The target is the EIIB subunit of a glucose PTS transporter from Lactobacillales.

Target sequence: TEYTDREVQYKKTGGYDAPGILAALGGQENIQAIDNCITRLRLVLADANKVDDDKLKQLGALGVVHLDAQNVQVIIGTKVTTVRNQLEMILG

Starting antibody Fv, numbered sequentially along each chain: VH: QVQLQQSRAELARPGASVKMSCKASGYTSTHREMQWVKQRPGQALEWIGYIILRNGVTKNNQKFKDKATLTADKSSSTAYMQLSSLTSDDSAVYYCARSHGDDEYWGQGTTLTVSS VL: DIVLTQSPAILSVTPGDSVSLSCRASQSISDDLHWYQQRSHESPRLLITYASTLLSGIPSRFSGNGSGTDFTLNINSVETEDFGMYFCQQDSGFPLTFGGGTKLEIK

A model of the two together, with the target as the first chain:
Amino acid sequence: TEYTDREVQYKKTGGYDAPGILAALGGQENIQAIDNCITRLRLVLADANKVDDDKLKQLGALGVVHLDAQNVQVIIGTKVTTVRNQLEMILG
Amino acid sequence: QVQLQQSRAELARPGASVKMSCKASGYTSTHREMQWVKQRPGQALEWIGYIILRNGVTKNNQKFKDKATLTADKSSSTAYMQLSSLTSDDSAVYYCARSHGDDEYWGQGTTLTVSS
Amino acid sequence: DIVLTQSPAILSVTPGDSVSLSCRASQSISDDLHWYQQRSHESPRLLITYASTLLSGIPSRFSGNGSGTDFTLNINSVETEDFGMYFCQQDSGFPLTFGGGTKLEIK
């Protein structure tokens, strides 16, 4: 009787709308690696051009930094670990 | 509780190759990049590159592209680095490192000595 | 490559002194600057991330400030366990680079 993270309670901004954030990152297949520091998600993507920066900001991100064509950071704030954990649950 | 255990010290001759390992335990996610770093005595740390254990994707410092080859075995959560065509400039301590949440974890280092 | 220049190379102090260590970047790196401590025969240990954010478990006598090109690590009232090497590191651009280090040693 367990259920997926997508069926769990959605919340606005960074830590709680994990399916929305994943879509804005270009979807599940675009994610090569996910990690975080204290306030930022640190991502390796297949294609950073698939990232919708504006949508991430609408979902509560404080900023989006493109380091190169694969490496992107999303500034979330103090809820970043919650967001990373929810994304990891979706990615399995 | 993440631990990175690196392989033992190596002694090698110029021109040889060595392969060292970094095994992750205590947390088994393979979605993270494993970094490799070189430190010669009394010198700055140099970033070699990273590898993502899940799929073998790498990014290399151009300085090391012909020197270091990064591979991984995701079933054992182990990253490998092979150094080829060894010279005395390759004598150094080599570290693996990765982050988890607010923390960063480093292996204990593998010392390579290249002498003729 | 982004060059990080640390000064001084060696800083000799007595326990209880307060010190500041400098790291300067060859181009703006915003706040993407991190400080590491490395004691003799140990692996590096991250102290401060993104210029000023202290990692959990790091004593409050450590602090950092700066942005752009000029960054400072402060150690208030140096303790005997603080002696060792200190490195800055940037991840604003690839390749990731480290400064040459400041050795903090007992006077």

All structures and binding outcomes here were computed, with no affinity measurements behind them.

## Step 1: Heavy-chain 55 and 101

The first substitutions were heavy-chain N55→D in CDR-H2 and G101→M in CDR-H3. The starting antibody had no reliable placement on the target, so neither residue had known contacts. The result was a predicted loss. The variant could not be placed either, leaving no structural explanation, and the start remained the baseline.

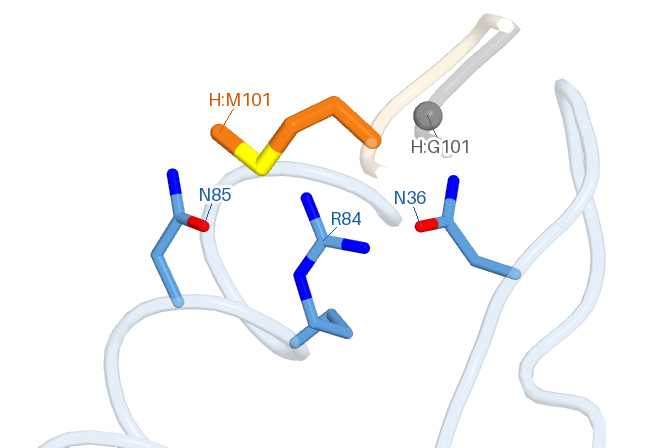
Heavy-chain G101→M with target N36, R84 and N85, showing the old side chain in gray, the new in orange and target residues in blue. The close-ups each come from a single predicted structure, whose polar contacts are dashed; only those that persist from model to model count as bonds in the text.

## Step 2: Heavy-chain 27 and light-chain 92

Heavy-chain Y27→T in CDR-H1 came with light-chain S92→V in CDR-L3, again with no contacts to go on. Predicted affinity was lower. The binding geometry stayed uncertain, and both substitutions were dropped.

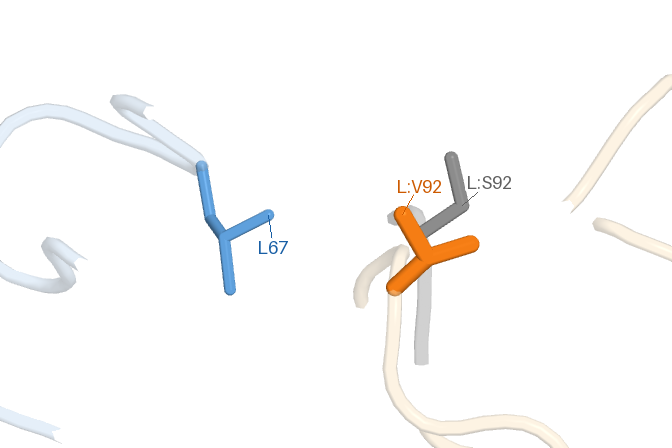
Light-chain S92→V with target L67.

## Step 3: Heavy-chain 32 and 33

Next came heavy-chain R32→Y and E33→R, neighbors in CDR-H1 with no established partners. The modelled interaction got stronger, and this became the baseline.

A defined complex now emerged. Y32 brushed target A33 and D35, while R33 packed against target V44 and hydrogen-bonded to N71. Those contacts may have helped seat the loop, although R33 also lay near another positive charge, target R42.

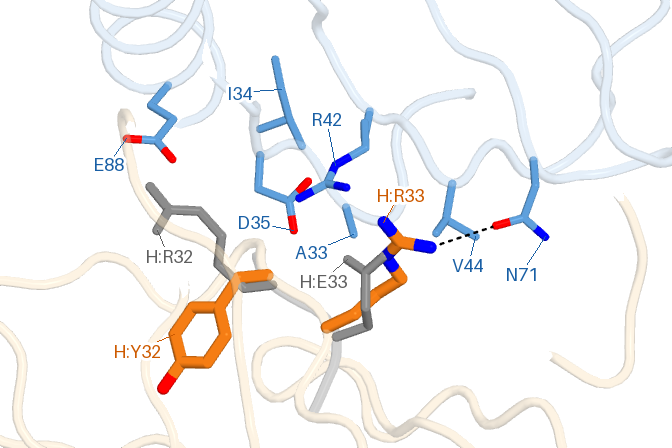
Heavy-chain R32→Y and E33→R with target A33, D35, R42, V44 and N71.

## Step 4: Heavy-chain 50 and 54

Heavy-chain Y50→S and R54→L both altered CDR-H2. Y50 had rested on target V44 and hydrogen-bonded to N71, while R54 only grazed target I31 and Q32.

The predicted loss was large, and the antibody no longer had a clear placement. Serine lacks tyrosine's ring and reach, making position 50 the likelier cause. Neither substitution was kept.

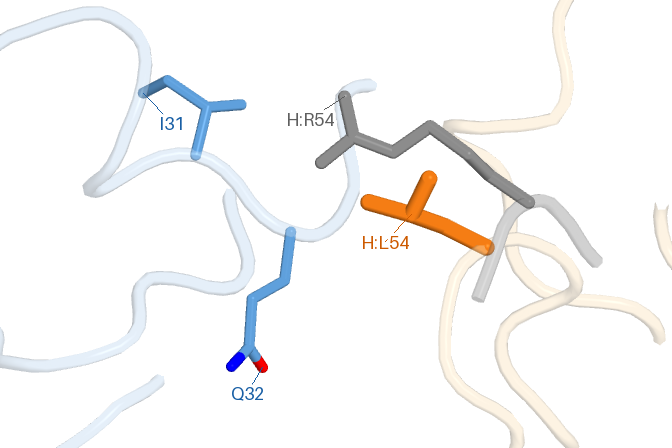
Heavy-chain R54→L with target I31 and Q32.

## Step 5: Heavy-chain 52 and 59

Heavy-chain I52→M replaced a residue lying against target Q32, A33 and V44. Alongside it, heavy-chain K59→L replaced a salt-bridge partner of target D68.

Predicted affinity fell sharply, with no dependable complex, so the baseline stood. Leucine cannot pair with a carboxylate, and the longer methionine may also have fitted poorly.

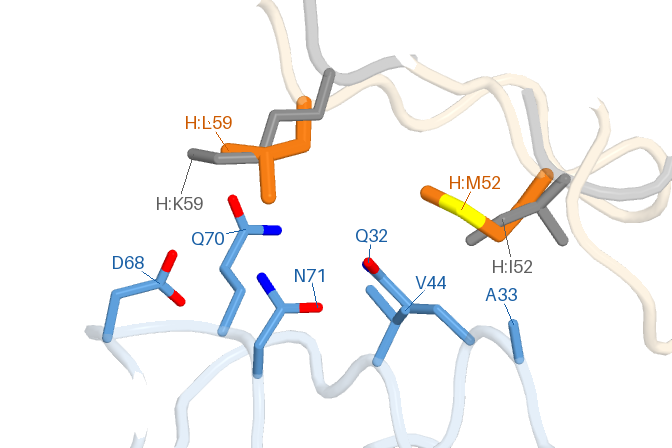
Heavy-chain I52→M and K59→L with target Q32, A33, V44 and D68.

## Step 6: Heavy-chain 54 and light-chain 94

Heavy-chain R54→S, at the position grazing target I31 and Q32, was paired with light-chain F94→L in CDR-L3. F94 had packed against target D68 and N71.

The modelled interaction weakened, and the pair was discarded. S54 just reached target Q32, and L94 kept only faint contact with target D68 and N71. Heavy-chain K59 gained a hydrogen bond to target Q70, apparently too little to replace the ring's broad packing surface.

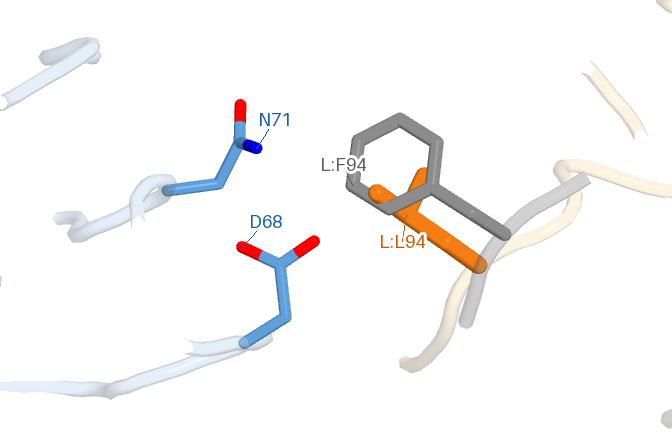
Light-chain F94→L with target D68 and N71.

## Step 7: Heavy-chain 31 and 32

This step combined heavy-chain H31→F and Y32→R. H31 had packed on target L91 and shared a backbone hydrogen bond with I34, while Y32 lightly touched target A33 and D35.

Predicted affinity was about the same, so the baseline stayed. F31 preserved histidine's contacts and added packing on target I34. R32 formed salt bridges with target D35 and E88 and hydrogen-bonded to the I34 backbone, but also pressed against target R84. That repulsion, and the cost of stripping water from charged groups, may have offset the new contacts.

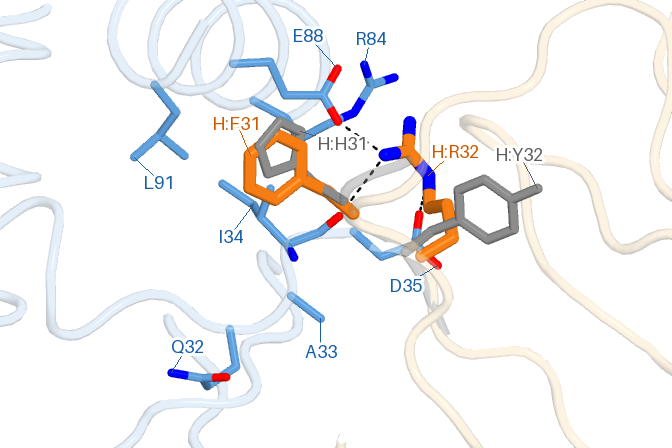
Heavy-chain H31→F and Y32→R with target I34, D35, R84, E88 and L91.

## Step 8: Heavy-chain 31 and 59

Heavy-chain H31→Y and K59→F put aromatic rings in place of the histidine beside target I34 and L91 and the lysine paired with target D68.

A large predicted loss followed, and the variant, which had no settled binding mode, was dropped. As in step 5, the lost salt bridge was a plausible cause, though tyrosine at 31 could have contributed.

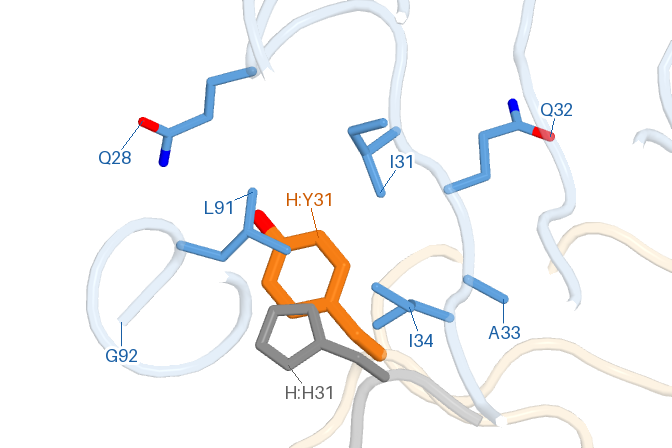
Heavy-chain H31→Y with target Q32, A33, I34 and L91.

## Step 9: Heavy-chain 31 and 102

Heavy-chain H31→F returned at the contact with target I34 and L91, now with heavy-chain D102→N in CDR-H3. D102 had packed on target I38.

The modelled interaction was essentially unchanged, as was the baseline. F31 added packing on target A33, and N102 stayed on target I38 while hydrogen-bonding to N36 and T81. Heavy-chain R33 lost its bond to target N71, so the changes may have balanced out.

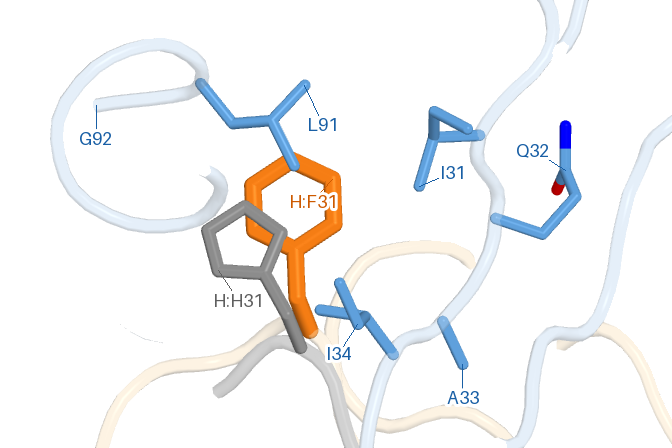
Heavy-chain H31→F with target A33, I34 and L91.

## Step 10: Heavy-chain 50 and light-chain 94

Heavy-chain Y50→F removed the hydroxyl from the residue that packed on target V44 and hydrogen-bonded to N71. Light-chain F94→L replaced the ring against target D68 and N71.

Predicted affinity dropped, the placement became uncertain, and neither substitution was retained. Both affected contacts with target N71, suggesting that this spot mattered. Since F94→L also featured in step 6's predicted loss, the hydroxyl's own value remained unclear.

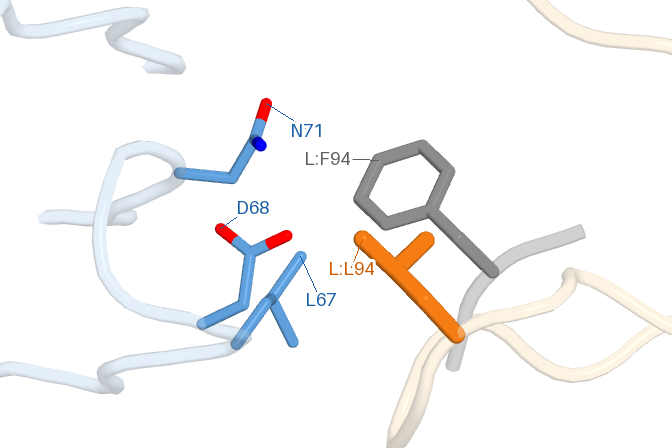
Light-chain F94→L with target L67, D68 and N71.

## Step 11: Heavy-chain 31 and 101

Heavy-chain H31→L, beside target I34 and L91, accompanied heavy-chain G101→N. The glycine had hydrogen-bonded through its backbone to target N36.

This was a predicted gain and set a new baseline. L31 kept the same contacts as histidine, while N101 hydrogen-bonded to target R84. Heavy-chain D102 gained a bond to target N36, and heavy-chain R33 lost its bond to target N71. A nonpolar side chain beside target L91 and an amide facing polar residues both made chemical sense, but their contributions could not be separated.

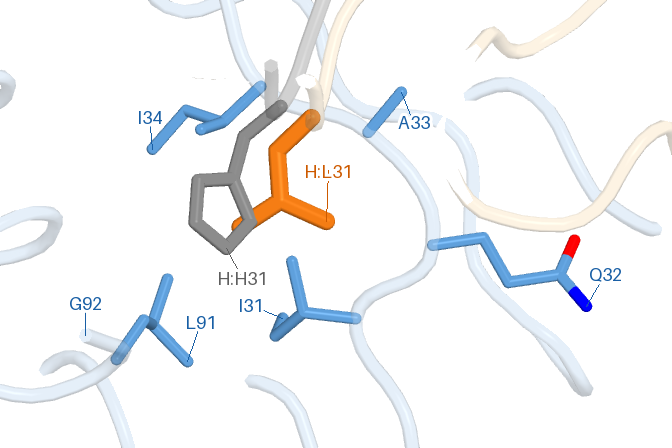
Heavy-chain H31→L with target I34 and L91.

## Step 12: Heavy-chain 33 and 52

The substitutions were heavy-chain R33→M and I52→V. In this baseline, R33 packed on target V44 and formed a salt bridge with D35, close to the positive R42. I52 lay against target Q32, A33 and V44.

The modelled interaction became much stronger, and both were carried forward. M33 kept the packing on target V44, while V52 packed only on target A33. In CDR-H1, L31 settled against target Q32 and I34, and Y32 against target D35. Removing the repulsion and trimming position 52 probably let the loops sit closer, outweighing the lost salt bridge and lost CDR-H3 hydrogen bonds to target N36 and R42.

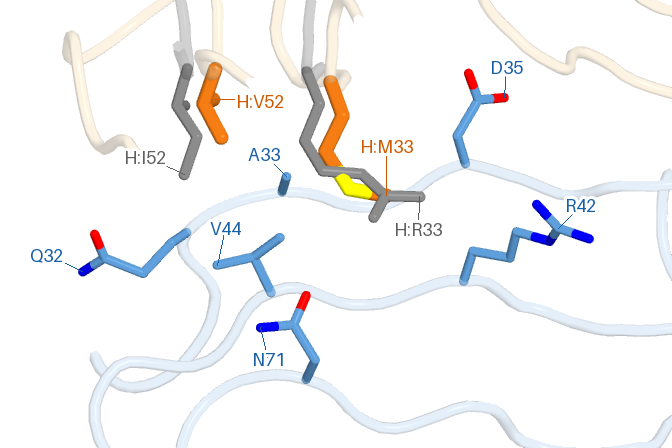
Heavy-chain R33→M and I52→V with target Q32, A33, D35, R42 and V44.

## Step 13: Heavy-chain 32 and 52

Heavy-chain Y32→R and V52→I changed the residues packing on target D35 and A33, respectively. Predicted affinity was far lower, and the baseline held.

R32 again paired with target D35 and E88 next to R84, and I52 regained its wider contacts. However, heavy-chain L31 lost its packing on target Q32 and A33, and heavy-chain Y50 its packing on target N71. Since Y32→R had been tolerated in step 7's pairing, crowding by isoleucine was a reasonable suspect.

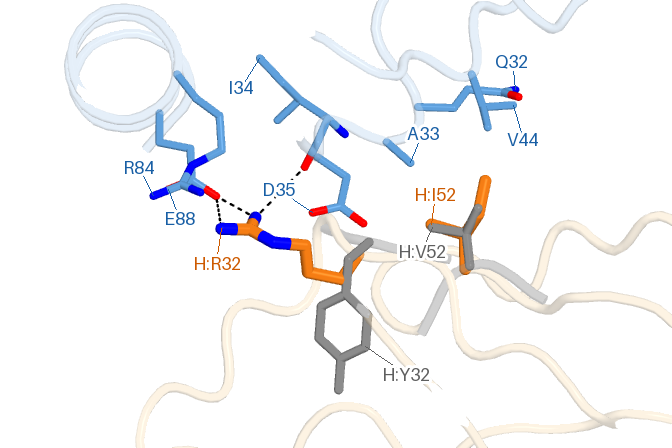
Heavy-chain Y32→R and V52→I with target Q32, A33, D35, V44, R84 and E88.

## Step 14: Heavy-chain 29 and 99

Heavy-chain S29→P in CDR-H1 came with S99→D in CDR-H3. S29 had skimmed target E88, and S99 had made slight contact with target D35, N36 and R42.

The pair brought a large predicted loss and was set aside. D99 formed a salt bridge with target R42, but P29 made no lasting contact. Heavy-chain L31 shifted from target Q32 and A33 toward E88, and heavy-chain N55 lost its hydrogen bond to the target's Q32 backbone. Proline may have distorted CDR-H1, or the new negative charge may have sat badly near target D35.

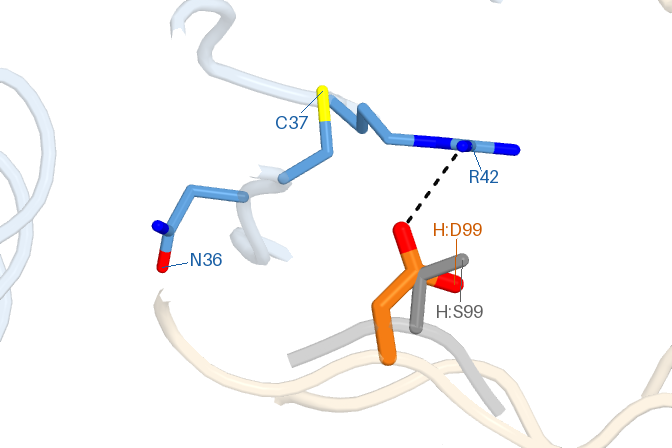
Heavy-chain S99→D with target N36, C37 and R42.

## Step 15: Heavy-chain 32 and 98

Heavy-chain Y32→L and R98→K both concerned target D35, which Y32 packed against and R98, in CDR-H3, held in a salt bridge.

The modelled interaction got much weaker, so neither was kept. K98 preserved the salt bridge, but L32 had no stable contact. Heavy-chain H100 lost its hydrogen bond to target D35, and heavy-chain L31 and N55 lost contacts with target Q32. The tyrosine and arginine may together have organized the surrounding loops.

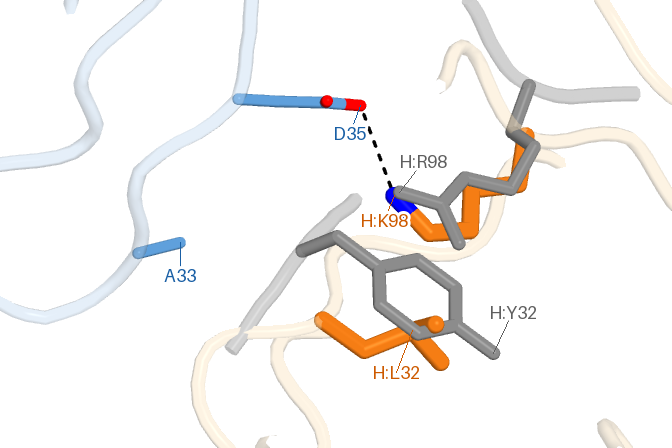
Heavy-chain Y32→L and R98→K with target A33 and D35.

## Step 16: Heavy-chain 103 and light-chain 54

Heavy-chain D103→R in CDR-H3 and light-chain L54→R in CDR-L2 replaced residues with no consistent target contact. Predicted affinity was higher, making this the baseline.

R103 still made no steady contact, and R54 only brushed target I38. Elsewhere, heavy-chain S99 gained a hydrogen bond to target R42, and light-chain D91 to target Q73. The arginines' own contacts did not explain the result, so any effect was probably indirect.

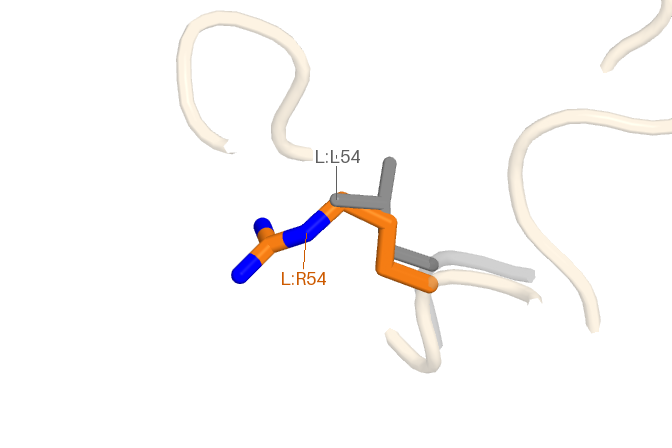
Light-chain L54→R, with no target residue near enough to draw.

## Step 17: Position 50 in both chains

Heavy-chain Y50→L replaced the tyrosine packed on target V44 and N71 and hydrogen-bonded to N71. Light-chain Y50→W, in CDR-L2, replaced the one packed on target C37 and R40 and hydrogen-bonded to R42.

The predicted loss was severe, no trustworthy complex remained, and both were dropped. Each removed a hydroxyl and changed the side chain's shape, so either could have been responsible.

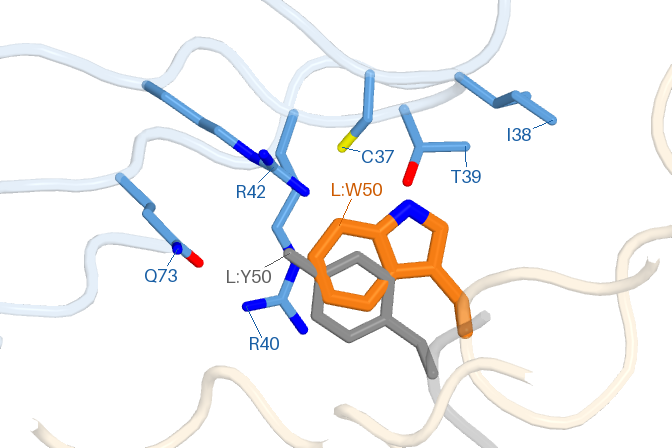
Light-chain Y50→W with target C37, R40 and R42.

## The final design

The best design came from step 16, with a confidently modelled interface and far higher predicted affinity than the start. It carried heavy-chain H31→L, R32→Y, E33→M, I52→V, G101→N and D103→R, plus light-chain L54→R.

Final sequence: VH: QVQLQQSRAELARPGASVKMSCKASGYTSTLYMMQWVKQRPGQALEWIGYIVLRNGVTKNNQKFKDKATLTADKSSSTAYMQLSSLTSDDSAVYYCARSHNDREYWGQGTTLTVSS VL: DIVLTQSPAILSVTPGDSVSLSCRASQSISDDLHWYQQRSHESPRLLITYASTRLSGIPSRFSGNGSGTDFTLNINSVETEDFGMYFCQQDSGFPLTFGGGTKLEIK

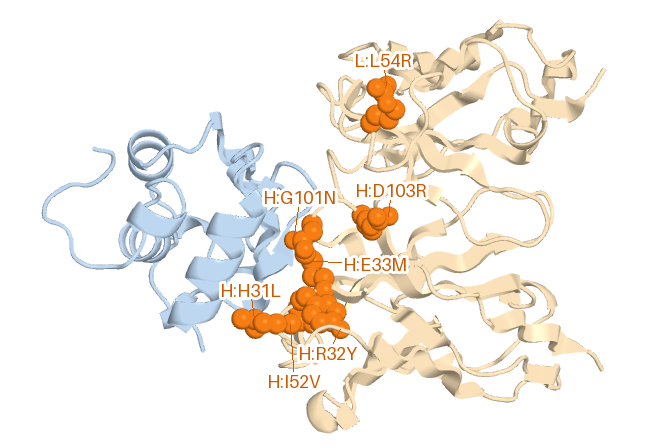
The final complex, with the target pale blue, the binder pale orange and side chains changed from the start as orange spheres.

## What this target wants

The predictions favored compact, uncharged packing on the target's Q32–I34 strand and V44, supplied by heavy-chain L31, M33 and V52, with L31 also pairing backbone to backbone with target I34. Around target N71, they favored the aromatic rings of heavy-chain Y50 and light-chain F94.

Charged target residues had matching partners. Heavy-chain K59 met target D68, and heavy-chain R98 met target D35, supported by heavy-chain Y32 and H100. Light-chain D31, D32 and D91 faced target R40 and R42, alongside light-chain Y50. Neutral polar groups completed the interface: heavy-chain N101 bonded to target N36, T81 and R84, and heavy-chain Y27 to target R84 and E88.

With the caution that substitutions always came in pairs, the predictions argued against replacing either Y50, light-chain F94 or heavy-chain K59, going larger than valine at heavy-chain 52, or placing a positive charge against target R42. They also favored preserving the fit around target Q32 and A33 over adding salt bridges elsewhere.